The target is a histidine phosphatase family protein from Bacillaceae, of which the sequence studied here may be a single domain.

Target sequence: MGKLILIKHAMPALSEHTPSNQWQLTEEGRKQARSLGEKLKDYSFLKVYSSKEPKAVDTAKEIAAASSVEVEEVHNLHEHVRETNRIIYPRKEWREIIQKFFDHPSELIFGDETADQARERFSKAVKQVLEGHPDEEDVIVVTHGTVMTLFITQFNDLDAFTLWDTFGLPSYAELDRENLSLSDIVNMEEVK

The binder was a minibinder of 63 residues.

Starting sequence: MEEFFDGLSEEEQEIFREIFNAIADYLEEFVEESSANGSISIREKIELFALIRFLRGLDNEYD

Modelled complex:
């Protein structure tokens, strides 16, 4: 039975002057993505699917290069839309807002869509990607922490905030394609 | 956590960072060994990863 690998992109270059959905990888982020690509060679996949956001595309390109496959950008794999939310929160307040967001999925807590809206459009996009592949094939999708958390917690009885908080830059969740049960999490962020 | 560190000298901050990282290193080793012998659930692994990232001062920003 094949695996679905949901990947949180590598470290982007932060910019006060551009929206986060336009950020590109740092040189360190590209190195992390290459290391992730080497680790993912153990899976059998024919291409790397990606969110259209540059930091995801850059991550996908490094992974795809390691296995000599191509990247396909897919609509609706982008992060929870938060373009009108220009407030930079202190760390504690930000964590409280994210907790509230996960706890109140039908409410517009922050940003431009509810958790339910983001979950639905992301889940539809992922399921359409999976339909293109027999259940025995591995499928690699490069995306973002919030939407992948929303997707995973539909099929797994896990605390959403805690799961979201485990995903570093980069990281991945391994799901069984049969039932979308979470079988592993691997964190590739550099800390030492 | 941030308020705790704000009240410390630079030397004291370095010492606590070393302690927290040492604890995180132990927890990572525990998770690796427990995963290898099958004695940890995915739920337990997630909880420990979140704690490890907290101890290392990592968090998710606006990505």
């Amino acid at each position: 039975m094949g695996k679905l690998i949901l990947i949180k992109h590598a470290m982007p270059a932060l910019s006060e002057h551009t929206p986060s959905n336009q950020w590109q990888l740092t040189e360190e982020g590209r190195k992390q993505a290459r290391s992730l690509g080497e680790k993912l060679k153990d899976y059998s996949f024919l291409k790397v699917y990606s969110s259209k956001e540059p930091k995801a595309v850059d991550t996908a390109k490094e992974i795809a290069a390691a296995s000599s496959v191509e990247v396909e950008e897919v609509h609706n794999l982008h992060e929870h839309v938060r373009e009108t939310n220009r407030i930079i929160y202190p760390r504690k307040e930000w964590r409280e807002i994210i907790q509230k967001f996960f706890d109140h999925p039908s409410e517009l807590i922050f940003g431009d869509e509810t958790a339910d809206q983001a979950r639905e459009r992301f889940s539809k996009a992922v399921k359409q990607v999976l339909e293109g592949h027999p259940d025995e094939e591995d499928v690699i999708v490069v995306t973002h922490g919030t939407v992948m958390t929303l997707f995973i917690t539909q099929f797994n009885d896990l605390d959403a905030f805690t799961l979201w908080d485990t995903f570093g830059l980069p990281s991945y969740a391994e799901l069984d394609r049969e039932n979308l049960s979470l079988s592993d999490i691997v964190n590739m962020e550099e800390v030492k | 956590m941030e308020e705790f560190f704000d009240g410390l000298s630079e030397e004291e901050q370095e010492i606590f960072r070393e302690i927290f990282n040492a604890i995180a290193d132990y927890l990572e080793e525990f998770v690796e060994e427990s995963s290898a012998n099958g004695s940890i659930s995915i739920r337990e692994k997630i909880e420990l990863f979140a704690l490890i990232r907290f101890l290392r001062g990592l968090d998710n920003e606006y990505d």

The site on the target combined a largely nonpolar patch (Leu158, Thr162, Leu163, Thr166 and Ile185) with the acidic Asp157, Asp165, Asp184 and Glu189. The binder's third helix lay across this surface, while its C-terminal loop reached towards target Lys8, Arg91 and Trp94. All structures and effects described here were computed, and none was measured experimentally.

## Glu32 to Lys

Changing binder Glu32 to Lys was predicted to leave binding essentially untouched. Neither side chain made steady contact with the target from this position in the second helix, which probably explains why a charge reversal mattered so little. The starting design was retained.

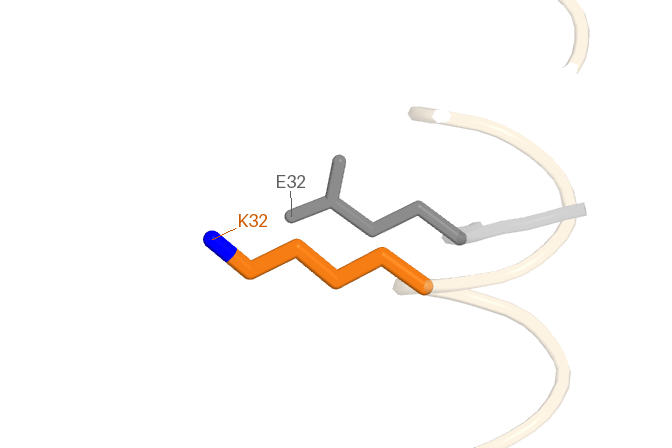
Binder Glu32 to Lys, with the old side chain gray and the new one orange; target residues, blue in close-ups, are too distant to appear. Dashes in these pictures mark polar contacts in a single prediction; the text follows the consensus of the predictions, so the two can differ.

## Asp63 to Asn

Compared with the starting design, the Asp63 to Asn mutant was expected to bind about equally well. The binder's terminal Asp had formed a salt bridge with target Lys8 but sat near the like charge of Glu79. Neutral Asn only grazed these residues, so an attraction and a repulsion may have been removed together. The substitution was not kept.

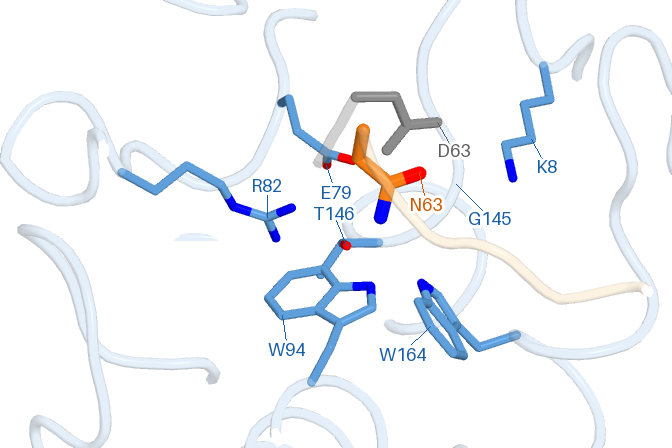
Binder Asp63 to Asn, with target residues including Lys8, Glu79 and Arg82.

## Arg56 to Tyr and Asn60 to Asp

Together, Arg56 to Tyr and Asn60 to Asp left modelled binding much as it was. Tyr56, like Arg, rested against target Val191. Binder Asn60 had hydrogen-bonded to target Lys8, Trp94 and the backbones of Trp164 and Phe167, whereas Asp only lay against Arg91. The contacts do not explain why losing this network cost so little. Neither substitution was kept.

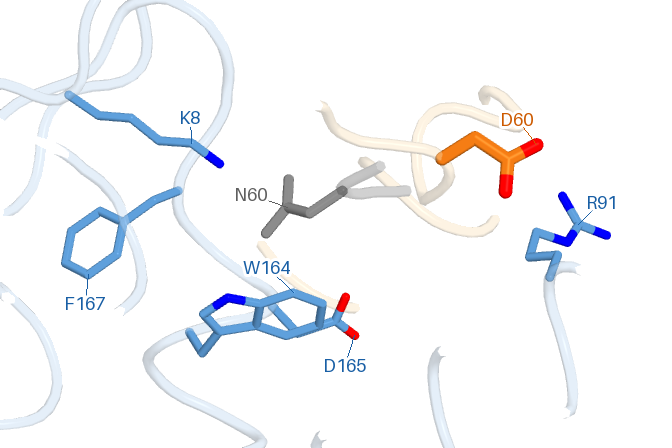
Binder Asn60 to Asp, with target Lys8, Arg91, Trp164, Asp165 and Phe167.

## Ile46 to Val

For Ile46 to Val, the predicted result was a gain in binding. From the third helix, Ile had touched target Leu158, Thr162, Leu163, Thr166 and Ile185; Val, shorter by one carbon, touched only Thr162 and Leu163. The smaller nonpolar side chain may have let the helix settle more comfortably, although the contacts alone do not account for the gain. This mutant became the best design so far.

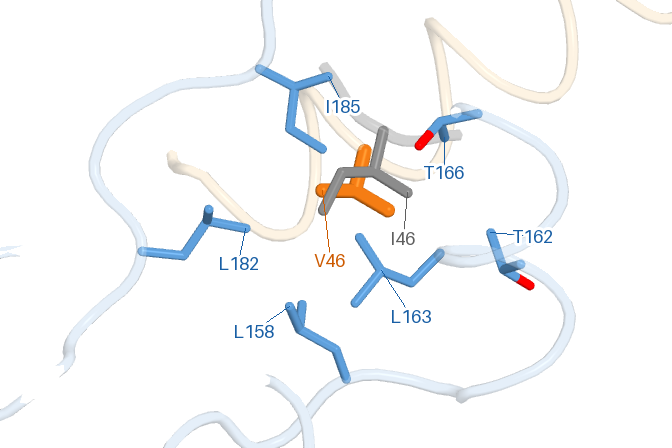
Binder Ile46 to Val, with target residues including Thr162, Leu163 and Ile185.

## Glu47 to Leu and Arg53 to His

Combining Glu47 to Leu with Arg53 to His appeared to hurt predicted binding severely. Both Glu and Leu at position 47 merely brushed target Thr162. His53 preserved the hydrogen bond to the target's Asp165 backbone and the contact with Thr166, but lost the salt bridge to Glu189, and binder Arg56 and Leu58 lost their contacts too. Replacing the long, charged Arg with a shorter, mostly neutral ring was the likelier cause, though it was not tested alone. Both substitutions were discarded.

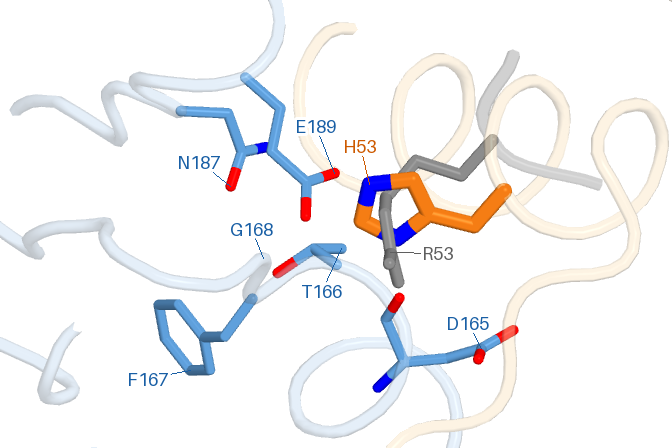
Binder Arg53 to His, with target residues including Asp165, Thr166 and Glu189.

## Arg43 to Lys

The Arg43 to Lys mutant kept its predicted affinity. In the Val46 design, binder Arg43 only lay against target Leu158, without its earlier bonds to Asp157. Lys offered a similar aliphatic stem and made the same contact. Arg was retained.

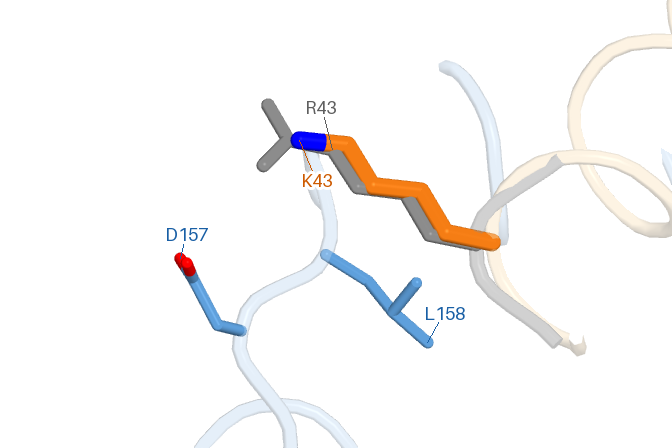
Binder Arg43 to Lys, with target Asp157 and Leu158.

## Arg43 to Ser and Asp63 to Asn

With Arg43 to Ser and Asp63 to Asn, binding was expected to remain about the same. The short Ser scarcely reached target Leu158. Binder Asp63, here salt-bridged to target Arg82 and still near Glu79, gave way to an Asn with only glancing contacts. Neither position seemed essential, and the Val46 design stood.

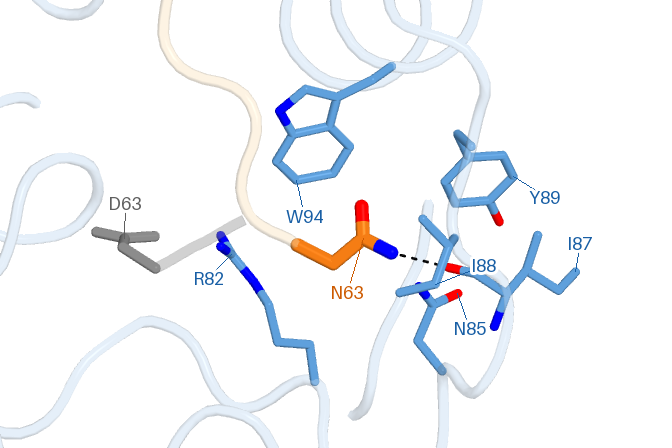
Binder Asp63 to Asn, with the old binder laid onto the new pose and target residues including Arg82, Tyr89 and Trp94.

## Arg43 to Tyr and Arg53 to Leu

Relative to the best design so far, the mutant carrying Arg43 to Tyr and Arg53 to Leu was predicted to bind far worse. Tyr43 maintained the contact with target Leu158. Leu53 still touched target Thr166, but its hydrocarbon side chain could neither hydrogen-bond to the Asp165 backbone nor pair with Glu189. Because position 43 had tolerated Lys and Ser, the loss of Arg53 was the more plausible cause. Neither substitution was carried forward.

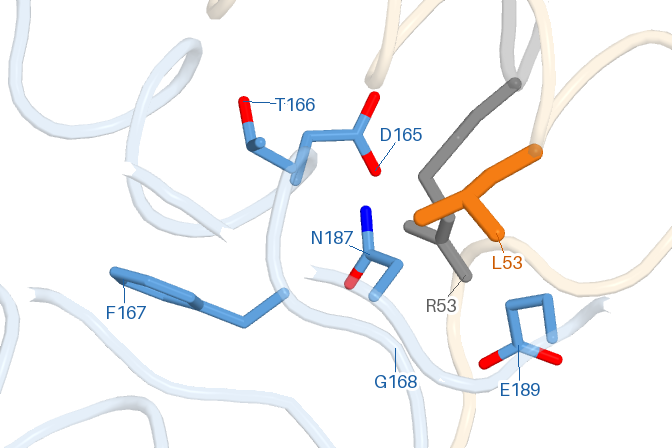
Binder Arg53 to Leu, with target residues including Asp165, Thr166 and Glu189.

## Val46 to Asn and Arg53 to Tyr

Introducing Val46 to Asn and Arg53 to Tyr greatly weakened modelled binding. The mutant could not be placed reliably on the target, so its contacts were unknown. Asn would bring a polar amide to the patch around target Leu163, and Tyr would remove the positive charge facing Glu189. Either or both could have been responsible, and both were rejected.

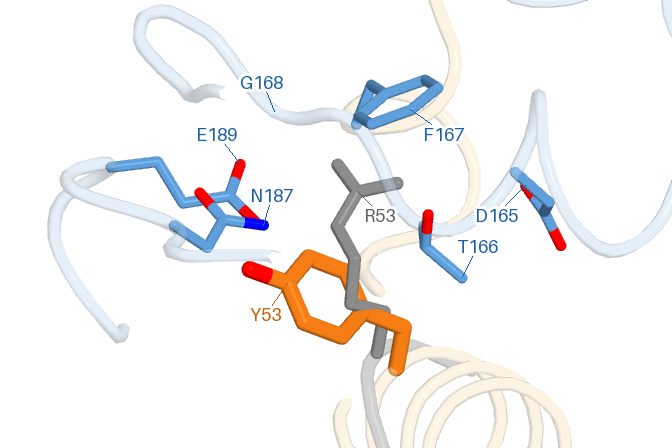
Binder Arg53 to Tyr, with the mutant laid onto the earlier design's pose beside target residues including Asp165 and Glu189.

## Phe49 to Met and Phe54 to Gln

The computed result of Phe49 to Met with Phe54 to Gln was stronger binding. Flexible Met49 covered target Thr166 and Ile185, as the rigid ring had. Phe54 had lacked any steady contact, whereas Gln hydrogen-bonded to target Asp165. Binder Lys45 also gained a hydrogen bond to the target's Ile185 backbone. A more adaptable nonpolar fit and a new polar partner could each have helped, but their effects were not separated. Both joined Val46 in the best design so far.

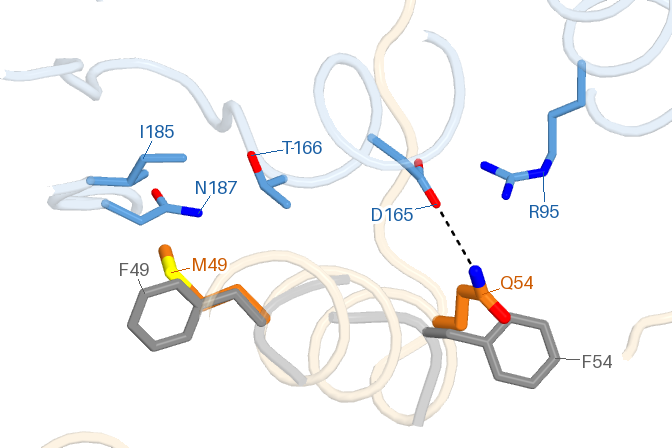
Binder Phe49 to Met and Phe54 to Gln, with target residues including Asp165, Thr166 and Ile185.

## Arg43 to Lys in the Met49/Gln54 background

In this background, Arg43 to Lys seemed to do little to predicted binding. Binder Arg43 had regained its salt bridge and backbone hydrogen bond with target Asp157, while Lys kept only the Leu158 contact. The polar bonds therefore appeared to add little, perhaps because water competed for them. Arg stayed in place.

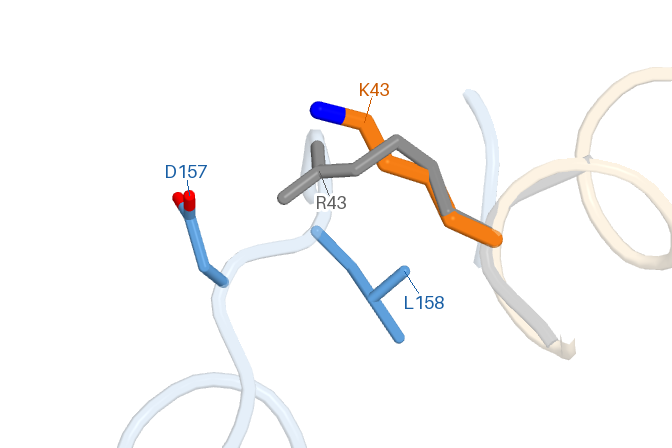
Binder Arg43 to Lys, with target Asp157 and Leu158.

## Glu2 to Asp and Arg43 to Lys

The mutant combining Glu2 to Asp with Arg43 to Lys held its predicted affinity. In the binder's first helix, Glu2 had rested against target Arg91, and Asp added a salt bridge to it. Lys43 again lacked the bonds to target Asp157. As Lys43 alone had been neutral, the new bridge apparently offered little, and the pair was not adopted.

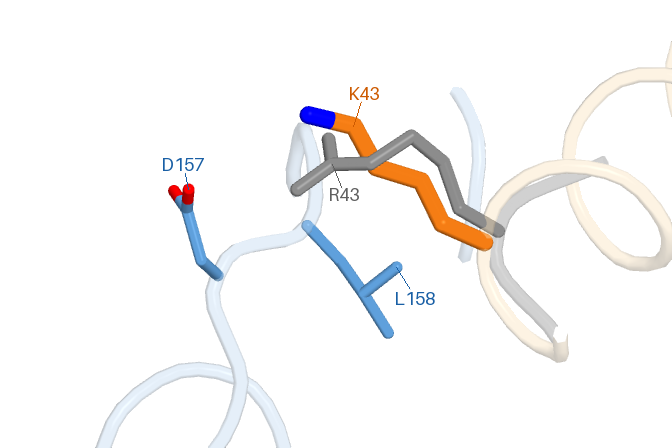
Binder Arg43 to Lys, beside target Asp157 and Leu158.

## Arg17 to Lys and Tyr62 to Trp

Making both Arg17 to Lys and Tyr62 to Trp was expected to have little effect on binding. Position 17, in the second helix, had no steady target contact with either residue. In the binder's loop, Tyr62 had lain against target Trp23, while the larger Trp met Ile88, Tyr89 and Trp94 instead. One hydrophobic resting place seemed as good as another, and neither substitution was kept.

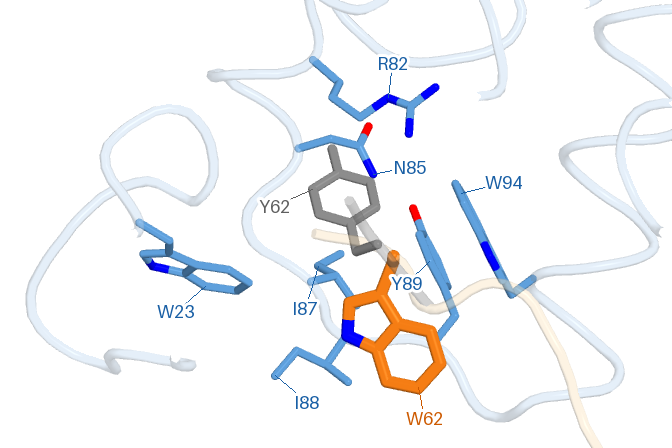
Binder Tyr62 to Trp, with target residues including Trp23, Ile88, Tyr89 and Trp94.

## Glu2 to Asp

Against the best design so far, Glu2 to Asp alone was predicted to bind comparably. This time the shorter acid hardly reached target Arg91, against which Glu had rested, suggesting that the salt bridge seen earlier was not a stable feature. Glu was retained.

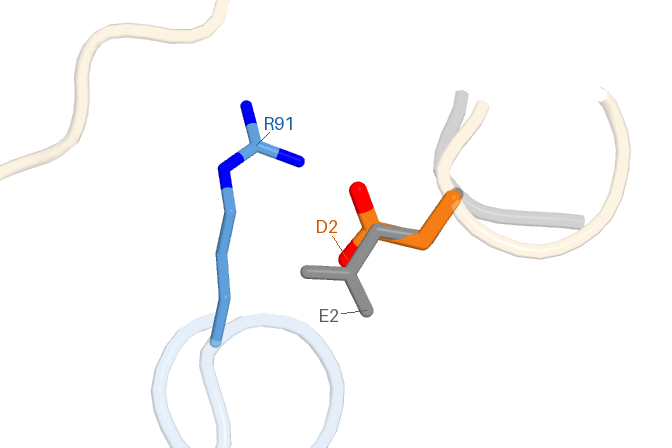
Binder Glu2 to Asp, with target Arg91.

## Glu3 to His and Tyr62 to Phe

Glu3 to His together with Tyr62 to Phe left computed binding largely unchanged. His3 replaced a salt bridge to target Lys92 with a hydrogen bond and close contact, which may have compensated. Phe62, lacking the hydroxyl, only skimmed target Trp23. Neither substitution was carried forward.

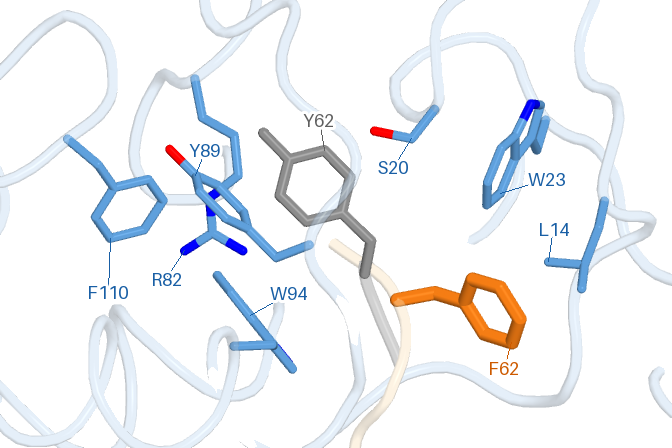
Binder Tyr62 to Phe, with target residues including Trp23, Tyr89 and Trp94.

## Glu61 to Gln

For Glu61 to Gln, the predicted effect was neutral. In the binder's loop, Glu had just brushed target Trp94, whereas uncharged Gln lay against Ile88, Tyr89 and Trp94 and hydrogen-bonded to the Tyr89 backbone. However, the salt bridges from binder Arg53 to target Asp165 and from binder Asp59 to target Arg91 disappeared, possibly offsetting these gains. Glu was retained.

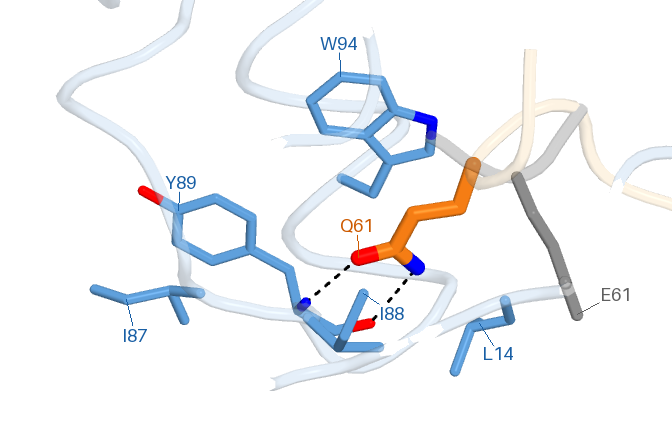
Binder Glu61 to Gln, with target residues including Ile88, Tyr89 and Trp94.

## What the target wants from a binder

The best design overall carried Ile46 to Val, Phe49 to Met and Phe54 to Gln. It was predicted to bind far better than the starting design, with a confidently modelled interface.

Final sequence: MEEFFDGLSEEEQEIFREIFNAIADYLEEFVEESSANGSISIREKVELMALIRQLRGLDNEYD

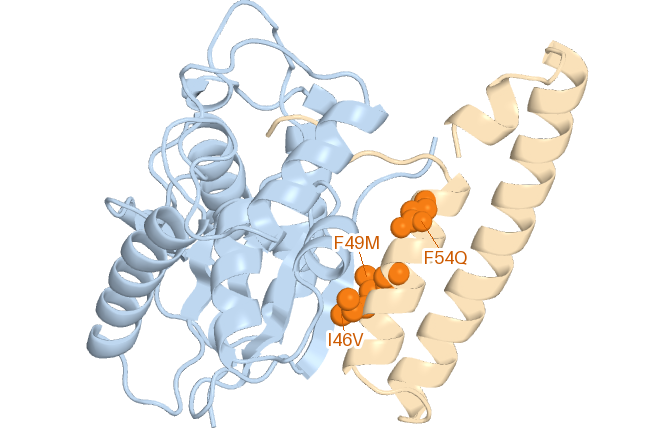
The final complex, with the target pale blue, the binder pale orange and the side chains that differ from the start as orange spheres.

The predictions favored an interface carried by the binder's third helix. Position 46 suited a small nonpolar side chain against target Thr162 and Leu163. A flexible Met49 over target Thr166 and Ile185 and a hydrogen-bonding Gln54 beside Asp165 were favored as a pair. At position 53 the predictions favored Arg, whose length and charge served target Asp165 and Glu189. Binder Ile42 and Lys45, which met target Leu182, Asp184 and Ile185, were never varied.

Binder position 43, the first helix and the C-terminal loop tolerated the substitutions tried, and new contacts there brought no predicted gain. The main change to avoid was replacing Arg53: every mutant lacking it was predicted to bind far worse, although each also carried another substitution. A polar residue at position 46 was suspect too, on weaker evidence.